The binder, an antibody Fv, covers a helical face and the neighboring strands of a type II toxin-antitoxin RelE/ParE family toxin from Chitinophagaceae. This surface mixes basic, polar and hydrophobic side chains.

Target: MIVRWSKRAQSELQLAYDYIKLDSSQNAEKVKDKLISRTETLAAFPEIYPLDKYKINNRGRYRAFVLYHYRISYKVMKDAVLIVRLRHTSMSPLSY

Starting binder: VH: EVQLVESGAEVKKPGSSVKVSCKASGGSITDGPFTWVRQAPGQGLEWVGGFDPEEGTANYAQKFQGRVTITADESTSTAYMELTSLTSEDTAVYYCARDRDPEKPGKVPWGQGTLVTVSS VL: DIQLTQSPSSLSASVGDRVTITCQASQDILWTLNWYQQKPGKAPNLLIYDAKFLQTGVPSRFRGSGSGTDFTFTISSLQPEDIATYYCQQDTIYSSTFGQGTRLEIK

Folding the sequences together gives this model.
């Protein structure tokens, strides 16, 4: 099982990285590395986190976790985990 | 498999506008983000802008800001790119493309290209 | 806007050679980097996405690597059908940029 990122999730990670980097390049690298590293564990334990309450008509495949004030949403697929959203928890939650 | 068919070639005068269409079949144009890329004769690829159907927003390259509008019509499964205040430097082939589907590892669809020629 | 600089701008190589093309971004773009092949008169064809992943149907002689600002595209054993122009592209929902392209010829 592998971990992949949607274009939206990649774009949101890039935006988060750029935002943190305005304040601290070292902290931006740390948060980026920790977020990516945490998603890599999903290949082994895809259902370790709870169902995503913001997913409309969630049929049990969408889950989410929070790390460093970012909510990361992902979809469990047969052969992969797909990272679908990454949003700062201070932003209004968006259904999807 | 999604297929993209663009509108036909156009000859335009300087100062006018052009609106190129891109119709999707085998899926909806709004199932994922899509983009417009142009290529002037003998030149490289240039991003014009893209549309995010989830947020309902478009993003444009800085050089086109204020002259380009990218939209989608879900009911007809058609994307549009309108470029205004044309000059001869806008002569190019204009491509539409869908983003890679992260859930379906198929070929990334591109339109066949639309030649827009701007001359007096 | 992000600037992408490809090196070299053109090259000539023999069938069987290892070909390397580099792409340098003006700022950190993580892995949001794709590689395209374009043959004359045709739309671009995606070869590699997210810096390192081979698009479906692309031969395994093509490889991508790198992250951050420095990216590399390699053809392990050049074939005659690989004559094309190659582009790197930084690509997000918010903005995108192409490199200037690398023209590859068989000598």
């Amino acid at each position: 099982m592998i971990v992949r990122w949607s274009k939206r999730a990649q774009s949101e990670l890039q935006l988060a990285y750029d935002y943190i980097k305005l304040d601290s390049s070292q902290n931006a690298e740390k948060v980026k590395d920790k977020l990516i590293s945490r998603t890599e564990t999903l290949a082994a334990f895809p259902e370790i986190y709870p169902l995503d309450k913001y997913k409309i008509n969630n049929r049990g495949r969408y889950r989410a976790f929070v790390l460093y004030h970012y909510r990361i949403s992902y979809k469990v697929m047969k052969d992969a985990v797909l990272i679908v959203r990454l949003r700062h928890t201070s932003m209004s939650p968006l259904s999807y | 498999e999604v297929q993209l068919v663009e509108s036909g070639a156009e000859v335009k005068k300087p100062g006018s506008s052009v609106k190129v269409s891109c119709k999707a079949s085998g899926g909806s144009i709004t199932d994922g983000p899509f983009t417009w890329v142009r290529q002037a004769p003998g030149q490289g690829l240039e991003w014009v802008g893209g549309f995010d159907p989830e947020e309902g927003t478009a993003n444009y390259a800085q050089k086109f800001q204020g002259r380009v509008t990218i939209t989608a019509d879900e009911s007809t499964s058609t994307a549009y790119m309108e470029l205004t205040s044309l000059t001869s430097e806008d002569t190019a082939v204009y491509y539409c493309a869908r983003d890679r589907d992260p859930e379906k590892p198929g070929k990334v669809p591109w339109g066949q290209g639309t030649l827009v020629t701007v001359s007096s | 806007d992000i600037q992408l600089t490809q090196s070299p701008s053109s090259l000539s190589a023999s069938v069987g050679d290892r070909v390397t093309i580099t792409c340098q971004a003006s700022q950190d773009i993580l892995w949001t980097l794709n590689w395209y092949q374009q043959k004359p008169g045709k739309a671009p064809n995606l070869l590699i996405y997210d810096a390192k992943f081979l698009q479906t149907g692309v031969p395994s002689r093509f490889r991508g690597s790198g992250s951050g600002t420095d990216f590399t595209f390699t053809i392990s054993s050049l074939q005659p059908e690989d004559i094309a122009t190659y582009y790197c592209q930084q690509d997000t929902i918010y903005s995108s940029t192409f490199g200037q392209g690398t023209r590859l010829e068989i000598k």

All structures and outcomes here are computed predictions, not measurements. Numbering runs sequentially along each chain, without an antibody numbering scheme. Binder residues are marked heavy or light, and unmarked residues are the target's. Each variant is built on and compared with the incumbent, the best design so far.

## Variant 1: light 32

The substitution is T to S at light position 32, in CDR-L1, where threonine grazes Q10 and Q14. With it, the binder is predicted to track the incumbent closely. Serine hydrogen bonds to Q10, but with no evident gain, and is not kept.

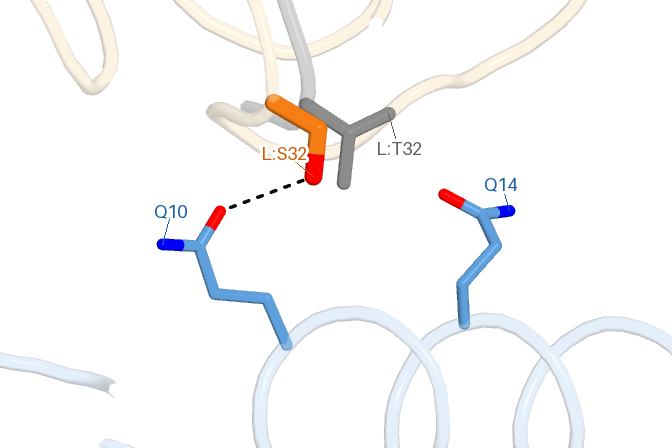
Light T to S at position 32 beside Q10 and Q14, with the old side chain gray, the new orange and target residues blue. These views use one predicted model apiece and draw its polar contacts as dashes; the discussion ignores those that don't recur across predictions.

## Variant 2: light 29, 49 and 50

Three light substitutions come together: I to T at position 29, Y to S at 49 and D to P at 50. The first two old residues brush Q14 and R4 respectively, while the aspartate hydrogen bonds to Q10. The predicted outcome is a steep decline, with no reliable docking. Proline cannot replace that hydrogen bond and may distort CDR-L2, though any of the three could be responsible.

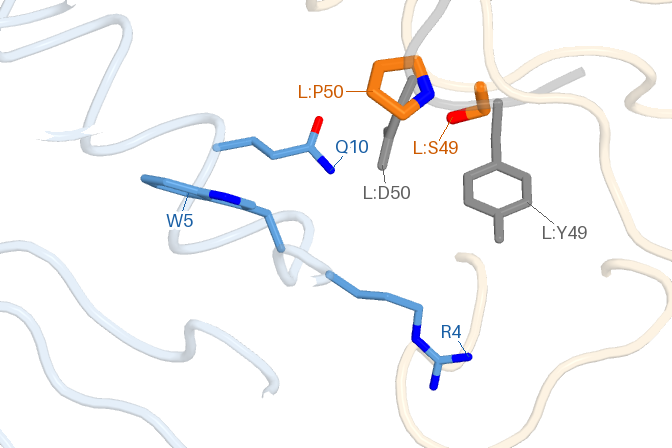
Light D to P at position 50 and Y to S at 49, with R4, W5 and Q10.

## Variant 3: heavy 55

In CDR-H2, E to D at heavy position 55 shortens an acid lying loosely against R8, R85 and L94. This variant should bind less avidly than the incumbent. Aspartate only skims R8, so the extra reach toward the arginines probably matters.

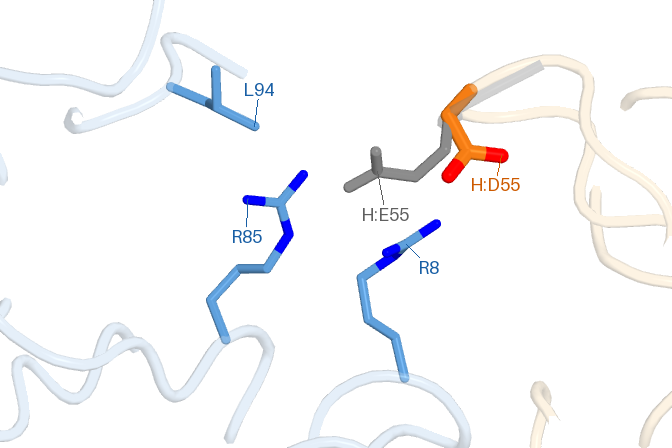
Heavy E to D at position 55, with R8, R85 and L94.

## Variant 4: heavy 103

E to V at heavy position 103, in CDR-H3, replaces a residue that rests on K75, M77 and L82 and forms a salt bridge with K75. The binder is expected to stay level with the incumbent, which remains in place. Valine packs against R4, M77 and L82, and heavy E55 gains a salt bridge with R8, perhaps offsetting the lost one.

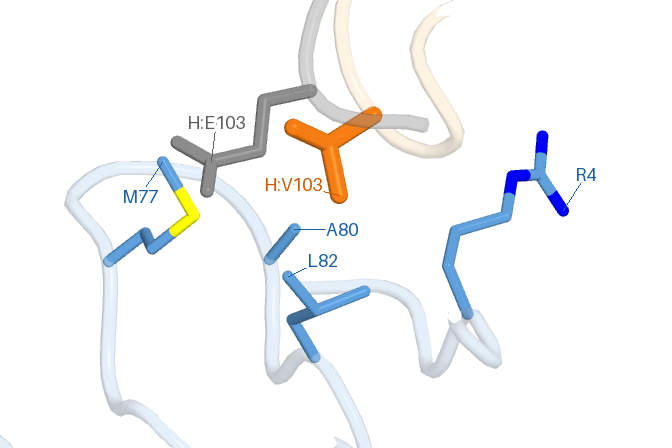
Heavy E to V at position 103 with R4, M77, A80 and L82, the old binder laid onto the new pose.

## Variant 5: light 93

Next is I to Q at light position 93, in CDR-L3. Isoleucine lies against K7, R8 and S11, with a backbone hydrogen bond to S11. Computed binding falls sharply, and no convincing complex emerges. A flexible, polar glutamine is probably a poor cover for the aliphatic stems of K7 and R8.

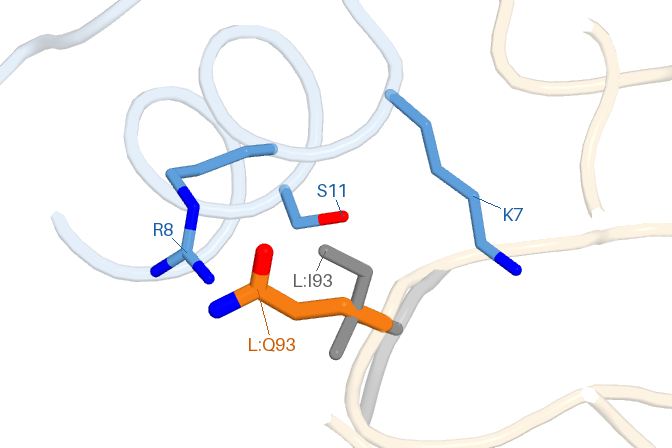
Light I to Q at position 93, with K7, R8 and S11.

## Variant 6: heavy 52 and 54, light 91

This variant combines heavy D to Q at position 52, heavy E to W at 54 and light D to Y at 91. The old acids form salt bridges with R8, with R8 and R85, and with K7, respectively. It should bind far less avidly than the incumbent, and its placement is uncertain. Removing three negative charges opposite a basic patch is the likely cause, although their shares cannot be separated.

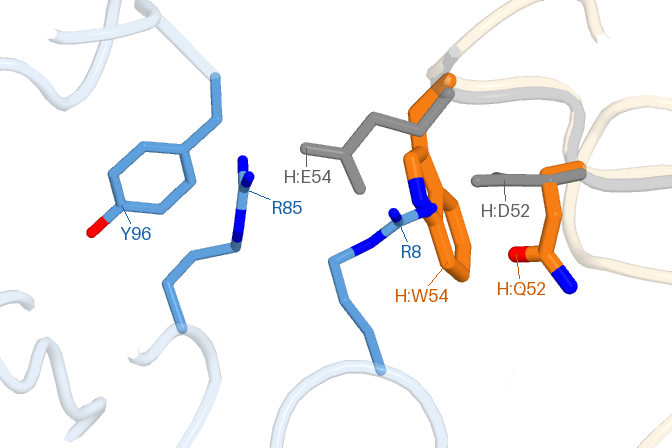
Heavy E to W at position 54 and D to Q at 52 with R8, R85 and Y96, the variant laid onto the earlier pose.

## Variant 7: light 32, 92 and 93

The light chain takes T to V at position 32, T to N at 92 and I to F at 93. The old residues respectively graze Q10 and Q14, rest on S11, and cover K7, R8 and S11. With all three, the binder is predicted to fall far behind the incumbent, with no dependable pose. The ring may crowd the helix, but that substitution is not tested alone.

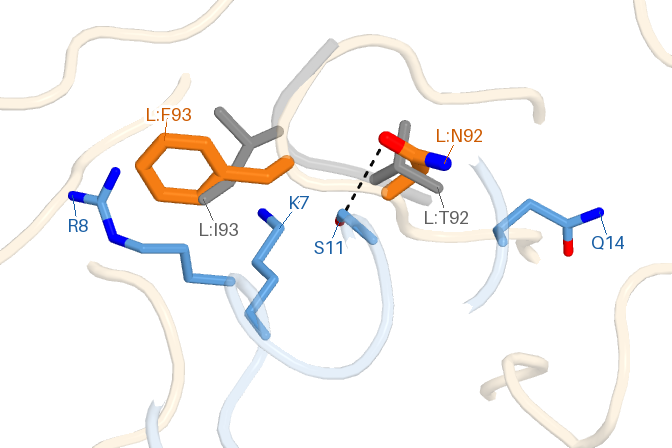
Light I to F at position 93 and T to N at 92, with K7, R8, S11 and Q14.

## Variant 8: light 30

L to N at light position 30 alters a CDR-L1 residue nestled among L13, Q14, Y17 and K32. The modelled outcome is a decline. Asparagine makes only glancing contact with L13, Q14, K32 and I36, and heavy E103 loses its packing on M77. An amide seems a poor match for this largely nonpolar niche.

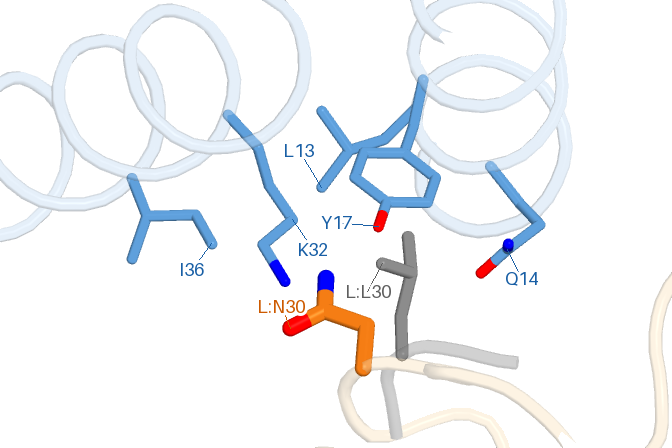
Light L to N at position 30, with L13, Q14, Y17, K32 and I36.

## Variant 9: light 30

L to Y at light position 30 puts a ring where leucine meets L13, Q14, Y17 and K32. This variant should bind much less avidly than the incumbent. It finds no credible pose, plausibly because the rigid ring is too large for the space.

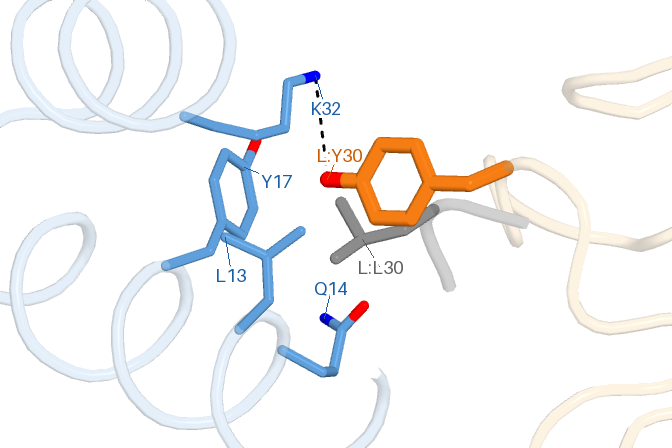
Light L to Y at position 30, with L13, Q14, Y17 and K32.

## Variant 10: light 30

L to T at light position 30 brings a shorter, branched residue to the same niche. The binder is expected to underperform the incumbent. Threonine packs only against K32, and light D28 loses its hydrogen bond and packing with Y17. Too short a side chain apparently loosens its neighbor as well.

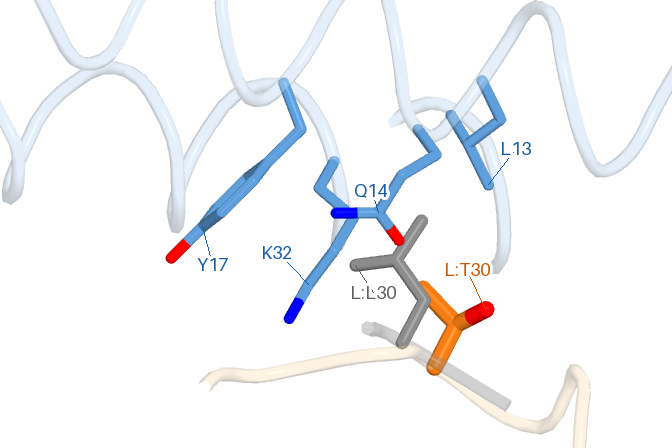
Light L to T at position 30, with L13, Q14, Y17 and K32.

## Variant 11: light 30

With L to K at light position 30, a long, charged chain takes leucine's place against L13, Q14, Y17 and K32. Predicted binding drops steeply, leaving no trustworthy complex. Burying a positive charge beside K32 is probably costly.

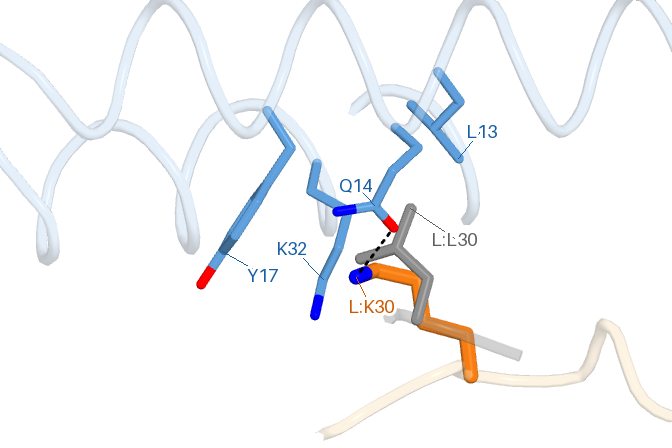
Light L to K at position 30, with L13, Q14, Y17 and K32.

## Variant 12: light 28, 30 and 91

The light substitutions are D to G at position 28, L to Y at 30 and D to F at 91. Light D28 hydrogen bonds to Y17 and, through backbone, to Q14, though it sits near the like-charged E29. Light L30 fills its niche, and light D91 pairs with K7. The variant should bind far less avidly, and its docking is unresolved. Tyrosine alone gave a similar prediction, so this says little about either aspartate.

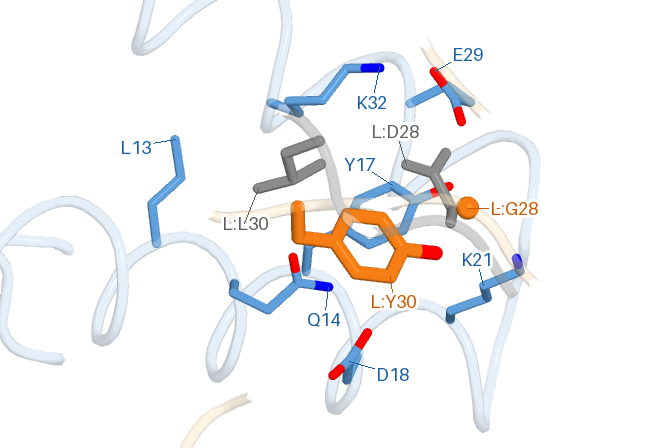
Light L to Y at position 30 and D to G at 28 with L13, Y17, E29 and K32, the variant laid onto the earlier pose.

## Variant 13: light 31

W to F at light position 31 changes the CDR-L1 ring that presses on W5, Q10, L13 and I36. With it, the binder is predicted to outbind the incumbent, and takes its place. Phenylalanine keeps the same partners, so contacts do not explain the gain; the smaller ring may simply fit more comfortably.

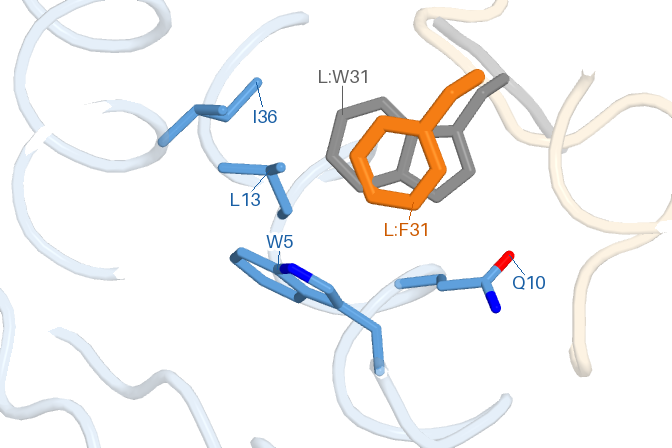
Light W to F at position 31, with W5, Q10, L13 and I36.

## Variant 14: heavy 33

P to I at heavy position 33 replaces a CDR-H1 residue with no lasting target contact. The computed outcome is an improvement, and this becomes the incumbent. Isoleucine packs against K7, while the salt bridge to R85 passes from heavy E54 to heavy E55. Added nonpolar cover for the lysine's stem probably helps.

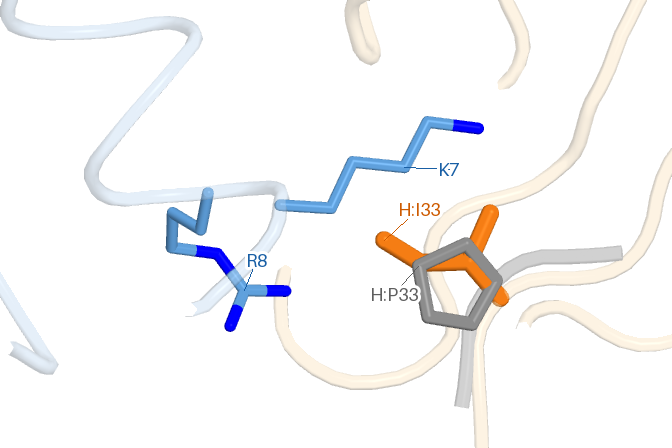
Heavy P to I at position 33, with K7 and R8.

## Variant 15: light 32

T to S at light position 32 returns on the updated incumbent, where threonine still skims Q10 and Q14. The variant should bind much as the incumbent does, and is not kept. Serine again hydrogen bonds to Q10, while heavy E55 loses its bridge to R85.

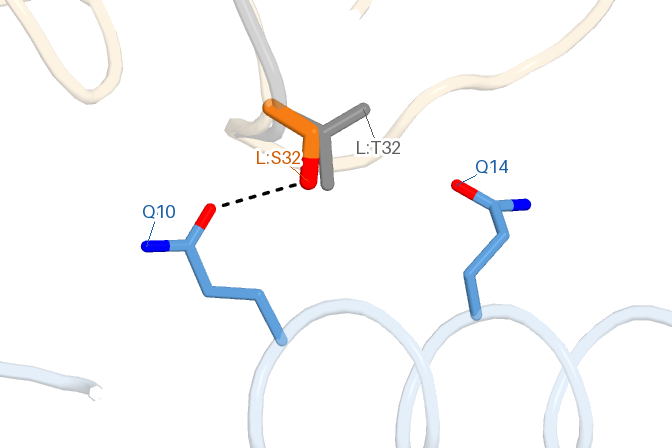
Light T to S at position 32, with Q10 and Q14.

## Variant 16: heavy 34 and 102, light 32

This variant joins heavy F to V at position 34, heavy P to E at 102 and light T to S at 32. Heavy F34 has no steady target contact, and light T32 grazes Q10 and Q14. Heavy P102 rests on S6 and L82, with a backbone hydrogen bond to R4. The binder is predicted to outbind the incumbent, so all three are kept.

Glutamate retains the R4 and S6 contacts, gives up L82 and hydrogen bonds to the backbone of K7. Serine bonds to Q10, valine stays clear of the target, and light Y49 now packs on R4. Heavy E55 loses its R85 bridge, and packing lapses between heavy D99 and K7 and between heavy E103 and L82. Serine alone was neutral, which hints at the heavy substitutions, but neither is isolated.

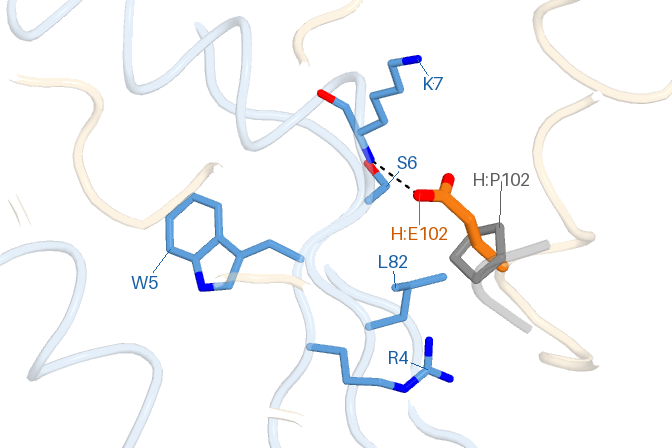
Heavy P to E at position 102, with R4, W5, S6, K7 and L82.

## What the target wants

The best design is variant 16, carrying light F31 and S32 with heavy I33, V34 and E102. It has a confidently modelled interface and is predicted to bind far better than the start.

Final binder: VH: EVQLVESGAEVKKPGSSVKVSCKASGGSITDGIVTWVRQAPGQGLEWVGGFDPEEGTANYAQKFQGRVTITADESTSTAYMELTSLTSEDTAVYYCARDRDEEKPGKVPWGQGTLVTVSS VL: DIQLTQSPSSLSASVGDRVTITCQASQDILFSLNWYQQKPGKAPNLLIYDAKFLQTGVPSRFRGSGSGTDFTFTISSLQPEDIATYYCQQDTIYSSTFGQGTRLEIK

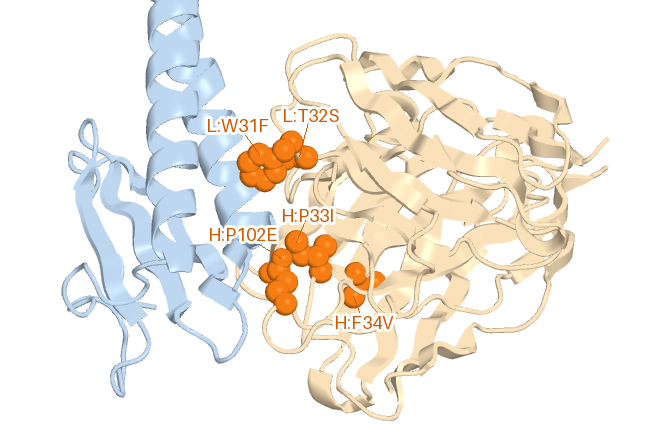
The final complex, with the target pale blue, the binder pale orange and side chains that differ from the start as orange spheres.

The predictions favor acids facing the basic patch: heavy D52 and E54 for R8, and heavy D99 and light D91 for K7, although none was tested singly. They prefer glutamate to aspartate at heavy 55, and isoleucine at heavy 33 and light 93 against the stem of K7.

On the hydrophobic patch around L13, they favor leucine at light 30 and phenylalanine at light 31. Light D28 and D50 supply hydrogen bonds to Y17 and Q10, and heavy E102 reaches the backbone of K7. There is some freedom at light 32, which accepts serine or threonine, and heavy 103, which accepts glutamate or valine.

They argue against polar, charged or bulky replacements at light 30, glutamine at light 93, and removing several acids opposite K7 and R8 at once.